Changing a nanobody against a large polyvalent protein associated domain-containing protein

The surface covered by the binder brought together helical segments, neighbouring β-strands and short loops of the target, a large polyvalent protein associated domain-containing protein from Eubacteriales. All structures and effects on binding were predicted by computer, and none was measured.

Target sequence: MSDIEEILAALTPKWFDRATVYTGSEGEFRYRFRREKETVSAAVYTRLCYEKAEDVEEREFPRDEQGVESLRQWVAERYQSFLSSNKG

Starting nanobody: QVQLQESGGGLVQAGGSLRLSCAASGNIASIKFMGWYRQAPGKEREFVAGILRRIESWADSVKGRFTISRDNAKNTVYLQMNSLKPEDTAVYYCAAEDSYTDTVYWGQGTQVTVSS

Folding the sequences together gives this model.
Amino acid sequence: MSDIEEILAALTPKWFDRATVYTGSEGEFRYRFRREKETVSAAVYTRLCYEKAEDVEEREFPRDEQGVESLRQWVAERYQSFLSSNKG
Amino acid sequence: QVQLQESGGGLVQAGGSLRLSCAASGNIASIKFMGWYRQAPGKEREFVAGILRRIESWADSVKGRFTISRDNAKNTVYLQMNSLKPEDTAVYYCAAEDSYTDTVYWGQGTQVTVSS
Repeated sequence: MSDIEEILAALTPKWFDRATVYTGSEGEFRYRFRREKETVSAAVYTRLCYEKAEDVEEREFPRDEQGVESLRQWVAERYQSFLSSNKG
Repeated sequence: QVQLQESGGGLVQAGGSLRLSCAASGNIASIKFMGWYRQAPGKEREFVAGILRRIESWADSVKGRFTISRDNAKNTVYLQMNSLKPEDTAVYYCAAEDSYTDTVYWGQGTQVTVSS
């Protein structure tokens, strides 16, 4: 399990009640979550901050157990895609 | 048991900066979250900023002004507070959460006072 997968495994719906904005990174790969009323918006991007990055991909997930699991899987998939693009 | 030691509080003029530190010791292997809450007189304690593993989070009122970081070798979390305002005046408490037991440990608090 990569560091990002282990880090994301700790995410739960209750954890998102704490704050509105959450950010993290793994090297040049970056991710941001924003808690909404019934969803969490997730963004992935590289190198720059969220507001300036030109490669932002965003997706919304429900704030229930299945939605947060889908969020974790989506971010992990995007990270693996990032690693593949940066090989060699 | 987990012990938390805060430092770095004080008096500063509006627009100024302070850096808070919180060092954790004891049975810290299960501590995945560390962060800061604050409590102004007559108000409830509120979340300020925290780190869960490597994920950082902030309250809306401090976004863009405060930065949180962690030194894993020292088991210490830092809160860099910039562009301080009088409404940031509070006792700041370090918190650490044991992910296995859901136990929350608190520091004694450090006073931050922002004068106009």

Residues were numbered sequentially along each chain, without an antibody numbering scheme. Each round changed the best design so far, called the reference, and was compared with it.

Round 1. I55H changed a residue in CDR2, the nanobody's second binding loop. The starting design had no reliable placement on the target, so Ile55 had no assignable contacts. Carrying I55H, the binder was probably a weaker binder than the reference, and the change was dropped. It still could not be placed, so no contacts explained the result.

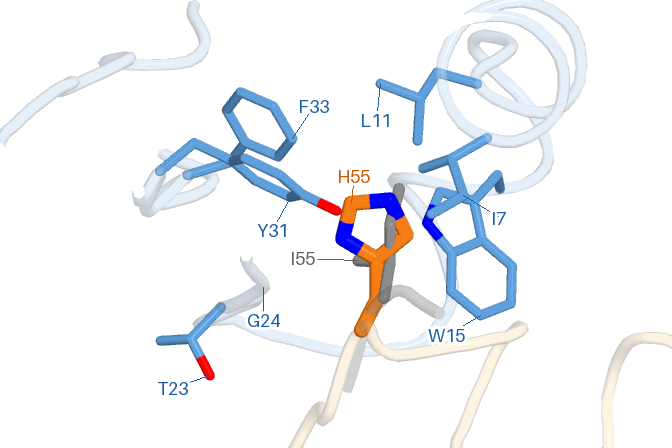
I55H near target Ile7, Trp15 and Tyr31, with the old side chain gray, the new one orange and target residues blue. Only one of the repeated predictions is pictured each time, with dashes for its possible hydrogen bonds; the text counts only contacts that most of the models share.

Round 2. I55L replaced the same isoleucine with its isomer. The model expected binding to rise, and this became the reference. The binder now had a defined position, with Leu55 against target Ile7, Trp15, Tyr22, Thr23, Tyr31 and Phe33. Leucine branches farther from the backbone than isoleucine, which may have suited this largely hydrophobic pocket given the binder residues then around it.

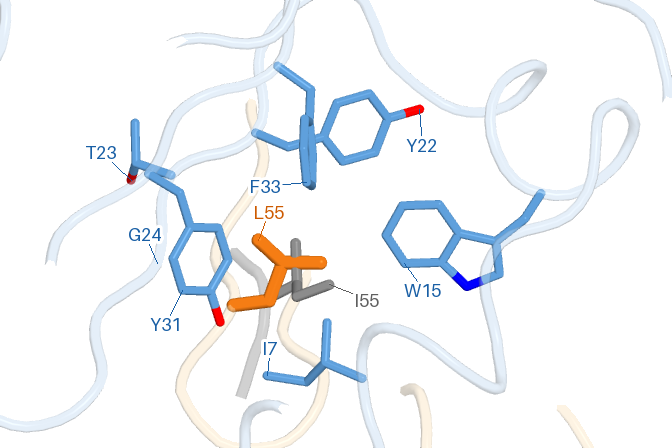
I55L among target Ile7, Trp15, Tyr22, Tyr31 and Phe33.

Round 3. R54S/E56L/T103I changed binder Arg54, which grazed target Asp3, Ile7 and Thr23 to Ser25; Glu56, whose backbone hydrogen-bonded to that of target Thr23; and Thr103, a CDR3 residue without steady contact. The modelled complex was likely tighter than with the reference, and all three changes were kept. Ser54 hydrogen-bonded to the backbone of target Ser25, Leu56 preserved the backbone bond, and Ile103 made no lasting contact. The new bond may have helped, but no change was tested alone.

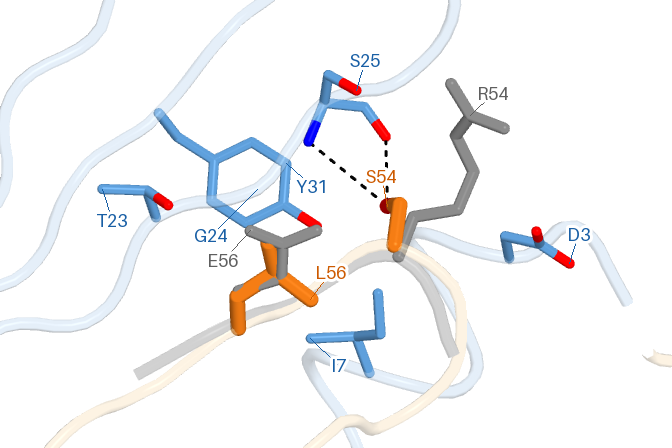
R54S/E56L beside target Asp3, Thr23 and Ser25.

Round 4. L52I/L55W/S57G altered binder Leu52, which lay against target Ile7 and Trp15; Leu55, in the pocket; and Ser57, against target Tyr22. With these changes the binder was probably far weaker, and the reference stood. No dependable complex emerged. Tryptophan may have overfilled the pocket or glycine loosened the loop, though the three effects could not be separated.

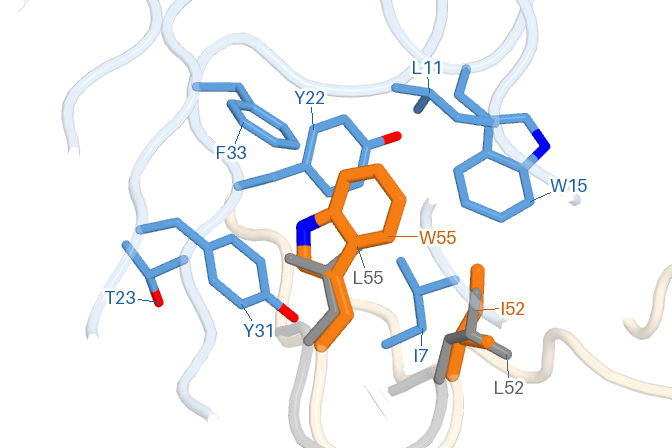
L52I/L55W near target Ile7, Trp15 and Tyr22.

Round 5. L55I restored the original residue where binder Leu55 touched target Ile7, Trp15, Tyr22, Thr23 and Phe33. The model expected binding to fall sharply, so leucine stayed. The binder again lacked a reliable placement. Since the two side chains are similarly hydrophobic, shape probably decided the matter in this version of the loop.

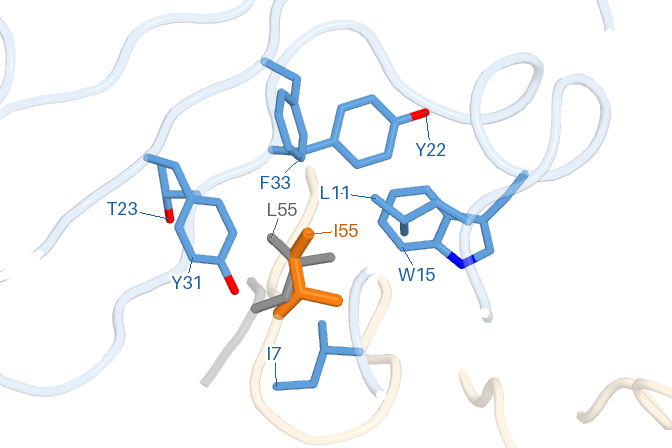
L55I among target Ile7, Trp15, Tyr22 and Phe33.

Round 6. S54Q lengthened binder Ser54, which hydrogen-bonded to the backbone of target Ser25. The predicted complex was likely no different in strength, and the reference was retained. Gln54 instead lay against target Asp3 and hydrogen-bonded to it, apparently trading one polar contact for another of similar worth.

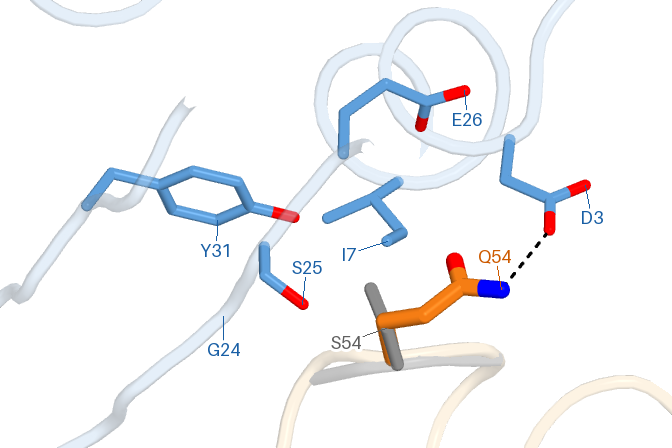
S54Q near target Asp3 and Ser25.

Round 7. L56F changed binder Leu56, whose contact was its backbone bond with target Thr23. Carrying L56F, the binder probably bound about as well as the reference, which was kept. Phe56 made the same bond. A contact between backbones can survive many side-chain swaps, which likely explained the tolerance.

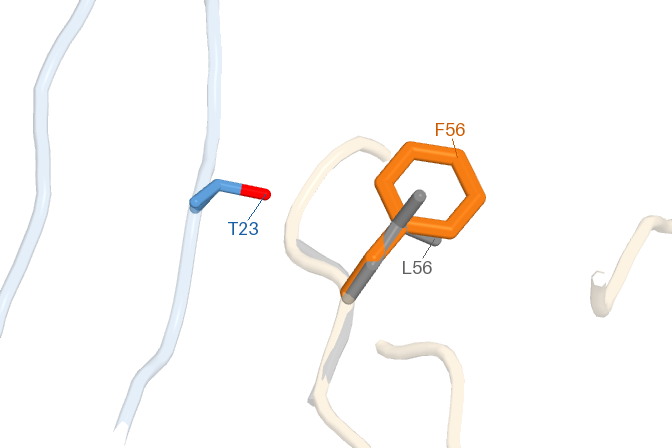
L56F beside target Thr23.

Round 8. L55Q/L56M/W58K changed the binder's pocket residue Leu55, the backbone-bonded Leu56, and Trp58, which brushed target Ala19, Thr20, Val21 and Thr23. The model expected binding to drop steeply, and the changes were discarded. Gln55 touched target Ile7 and Tyr22 and hydrogen-bonded to Trp15, but no longer packed against Thr23 or Phe33. Met56 kept the backbone bond, Lys58 made only glancing contact, and binder Lys32 lost a salt bridge to target Glu6. A polar amide in a greasy pocket was one plausible cost.

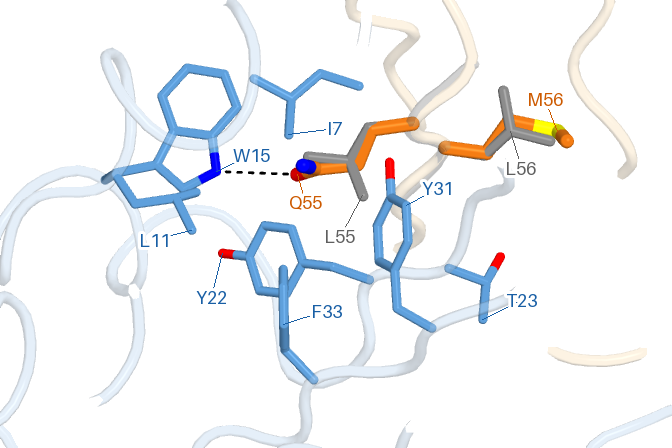
L55Q/L56M near target Trp15, Tyr22 and Thr23.

Round 9. W58F shrank binder Trp58, which only skimmed the target around Ala19 to Thr23. The modelled complex was likely tighter, and this became the reference. Phe58 lightly touched target Ala19 and Val21, so the contacts did not explain the gain.

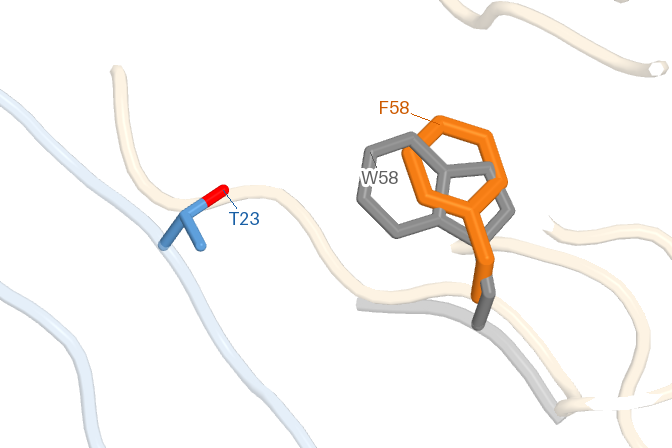
W58F near target Thr23.

Round 10. L55I/S57F changed binder Leu55, which sat against target Ile7, Trp15, Tyr22, Thr23, Tyr31 and Phe33, and Ser57, which touched only Tyr22. With this pair the binder was probably far stronger, and it became the reference. Ile55 packed against target Ile7, Leu11, Tyr22 and Tyr31, while Phe57 spread over Trp15, Arg18, Ala19 and Tyr22. Binder Leu52 moved from target Ile7 to Ala10 and Leu11, and binder Tyr37 gained a hydrogen bond to target Arg18. Binder Phe33 and Phe47 lost contact with target Arg18 and Ala19, respectively. The new ring may have taken over packing on Trp15, making isoleucine workable here, unlike in round 5.

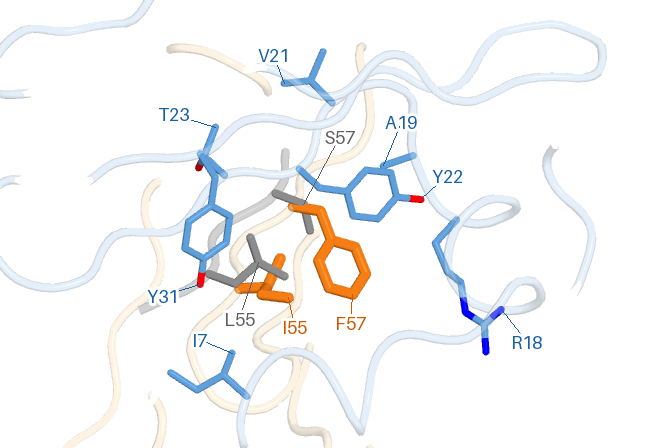
L55I/S57F against target Ile7, Arg18, Ala19 and Tyr22.

Round 11. L52D/S54L/F58L changed binder Leu52, which rested on target Ala10, Leu11 and Trp15, along with Ser54 and Phe58, both in only slight contact. The model expected binding to fall a long way, and the reference stood. Asp52 touched and hydrogen-bonded to target Trp15 but left Ala10 and Leu11. Leu54 met target Asp3 and Ile7, Leu58 grazed Ala19, and the bond from binder Tyr37 to target Arg18 disappeared. Placing a charge on a hydrophobic surface was a likely penalty, though it was not isolated.

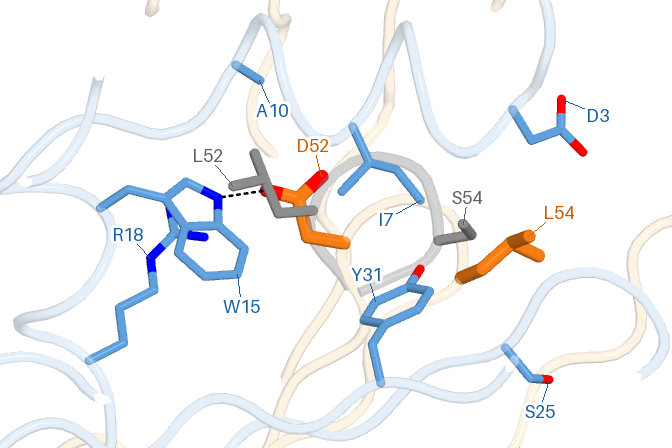
L52D/S54L near target Asp3, Ile7, Ala10 and Trp15.

Round 12. F33Y/F57M/D102N changed binder Phe33 in CDR1, which packed against target Trp15; Phe57, on target Trp15, Arg18, Ala19 and Tyr22; and Asp102, salt-bridged to target Lys14. The predicted complex was likely much looser, and none of the changes was kept. Tyr33 merely brushed target Arg18, Met57 lost Trp15, and neutral Asn102 lost the salt bridge. Any of these could have contributed, and a new salt bridge from binder Arg53 to target Asp3 did not compensate.

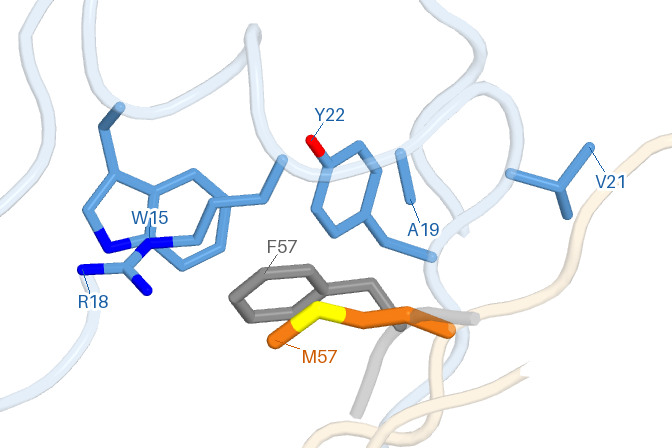
F57M near target Trp15, Arg18, Ala19 and Tyr22.

Round 13. F33L removed the ring that binder Phe33 laid against target Trp15. Carrying F33L, the binder was probably far weaker, so phenylalanine stayed. Leu33 touched target Arg18 instead, and binder Tyr37 and Phe47 both lost that arginine. New salt bridges to target Asp3 and Glu6 did not make up the difference. Since tyrosine had also left Trp15, the position seemed to suit a plain phenyl ring.

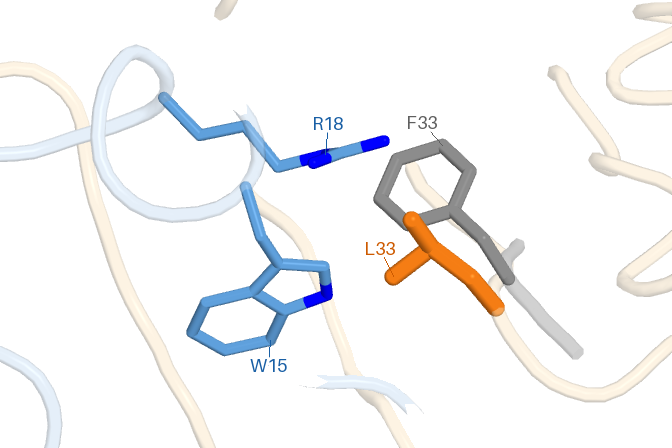
F33L beside target Trp15 and Arg18.

Round 14. F57I changed binder Phe57, which covered target Trp15, Arg18, Ala19 and Tyr22. The model expected binding to decline sharply, and the change was rejected. No reliable complex was found. A short, branched side chain probably could not span the surface covered by a flat ring.

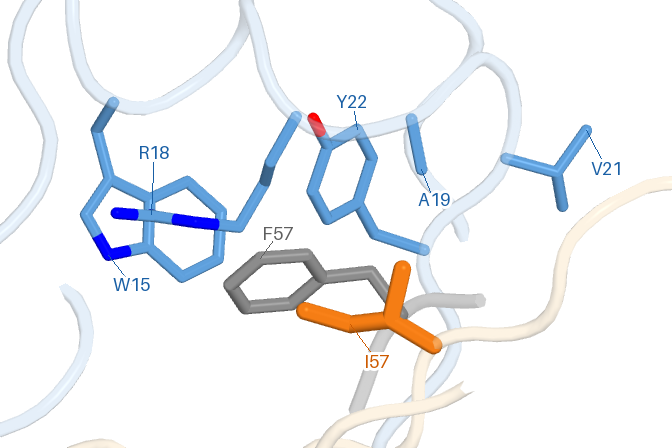
F57I near target Trp15, Arg18, Ala19 and Tyr22.

Round 15. K32I/L56D/F57L changed binder Lys32, which touched target Trp15 and sat near the like-charged Lys14, together with the backbone-bonded Leu56 and the ring of Phe57. The modelled complex was likely looser, and the reference was retained. Ile32 made no steady contact, Asp56 kept the bond to target Thr23, and Leu57 held Trp15, Ala19 and Tyr22 but not Arg18. Binder Phe58 gained backbone bonds to target Thr20 and Val21, while binder Asp60 lost its bond to Thr20. The new bonds or relief of charge repulsion may have softened the loss of the ring.

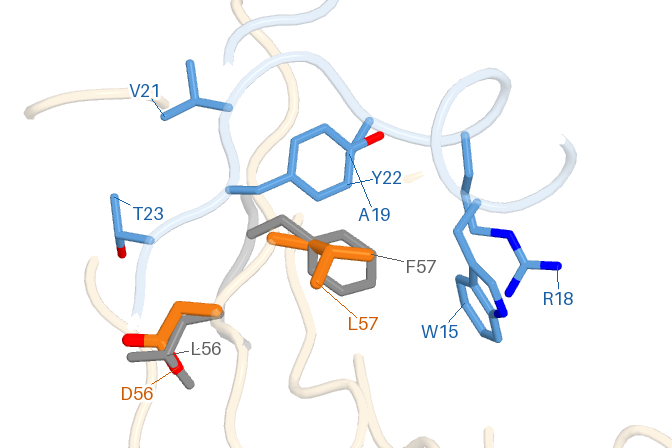
L56D/F57L near target Trp15, Arg18, Tyr22 and Thr23.

Round 16. F57E put a carboxylate where binder Phe57 met target Trp15, Arg18, Ala19 and Tyr22. With F57E the binder was probably much weaker, and the reference stood. It could no longer be placed with confidence. Despite the nearby arginine, this patch seemed to need nonpolar cover more than an opposite charge.

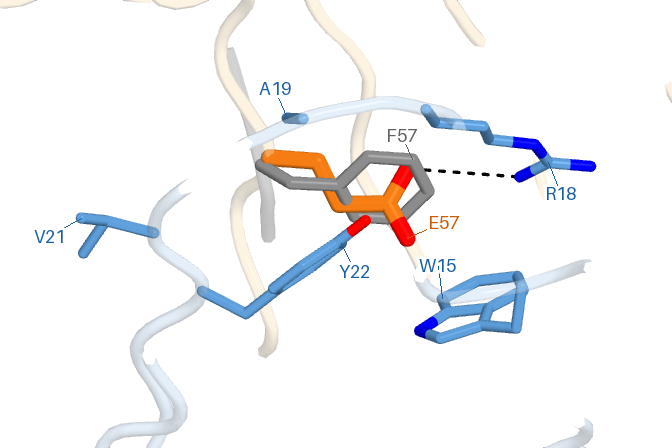
F57E near target Trp15, Arg18 and Tyr22.

Round 17. I55A trimmed binder Ile55, which packed against target Ile7, Leu11, Tyr22 and Tyr31. The model expected binding to fall steeply, so isoleucine stayed. Ala55 reached only target Ile7, the binder shifted, and its Leu52 left target Ala10 and Leu11. A methyl group was probably too small to anchor the loop in the pocket.

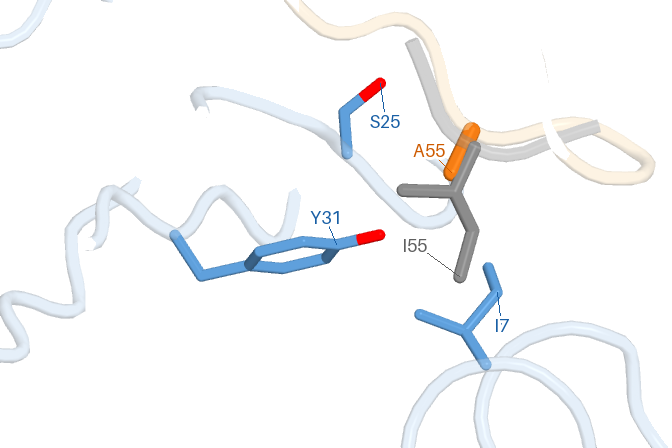
I55A near target Ile7, Ser25 and Tyr31, with the old binder laid onto the new pose.

Round 18. F57M, this time alone, replaced the binder's ring on target Trp15, Arg18, Ala19 and Tyr22. The predicted complex was likely far looser, and the change was dropped. Met57 kept only target Trp15 and Tyr22, while binder Phe33 lost target Trp15 and binder Tyr37 lost its bond to target Arg18. The rigid ring thus appeared to support neighbouring contacts as well as its own.

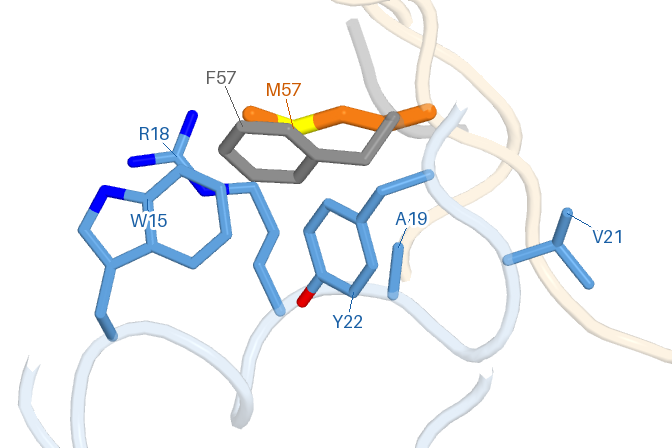
F57M beside target Trp15, Arg18, Ala19 and Tyr22.

Round 19. I55Y/F58L changed binder Ile55, in the pocket, and Phe58, which grazed target Ala19 and Val21. Carrying both, the binder was probably far weaker, and the reference was kept. It sat differently on the target, with Tyr55 against Glu6 and Leu58 brushing Thr23 and Gly24. Tyrosine may have been too bulky for the pocket, though F58L could have contributed.

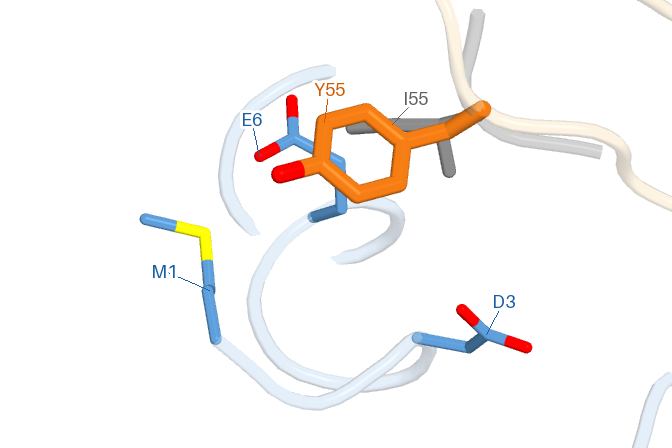
I55Y near target Met1, Asp3 and Glu6, with the old binder laid onto the new pose.

The best design came from round 10. It carried R54S/E56L/S57F/W58F/T103I, with position 55 back at isoleucine, and was predicted to bind far better than the start, through a confidently modelled interface.

Final sequence: QVQLQESGGGLVQAGGSLRLSCAASGNIASIKFMGWYRQAPGKEREFVAGILRSILFFADSVKGRFTISRDNAKNTVYLQMNSLKPEDTAVYYCAAEDSYTDIVYWGQGTQVTVSS

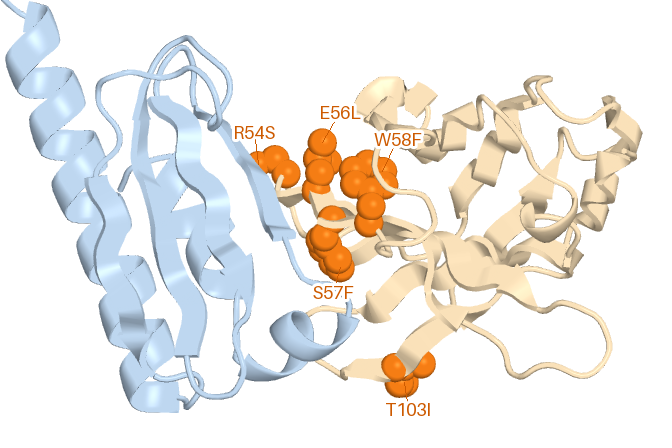
The final complex, with the target pale blue, the binder pale orange and side chains that differ from the start as orange spheres.

The predictions favored a binder that covered the target's hydrophobic surface with well-fitted CDR2 side chains. Position 57 did best with phenylalanine across target Trp15, Arg18, Ala19 and Tyr22. Position 55 needed a medium-sized aliphatic residue against target Ile7, Tyr22 and Tyr31: leucine alongside binder Ser57, while isoleucine served alongside Phe57. Binder Phe33 and Leu52 added packing on target Trp15.

Around this core, the favored design paired binder Glu97 and Asp102 with target Lys14, Tyr37 and Phe47 with target Arg18, Asp60 with target Thr20, and Arg53 with the target helix at Glu6, Ile7 and Ala10, although none of these was tested alone. Position 56 bonded through its backbone and accepted leucine or phenylalanine, position 54 accepted serine or glutamine, and position 58 preferred phenylalanine to tryptophan. The predictions argued against replacing the ring at binder position 33 or 57 and against shrinking position 55. Less certainly, they also disfavored a polar or bulky aromatic residue at 55 and a charge at 52.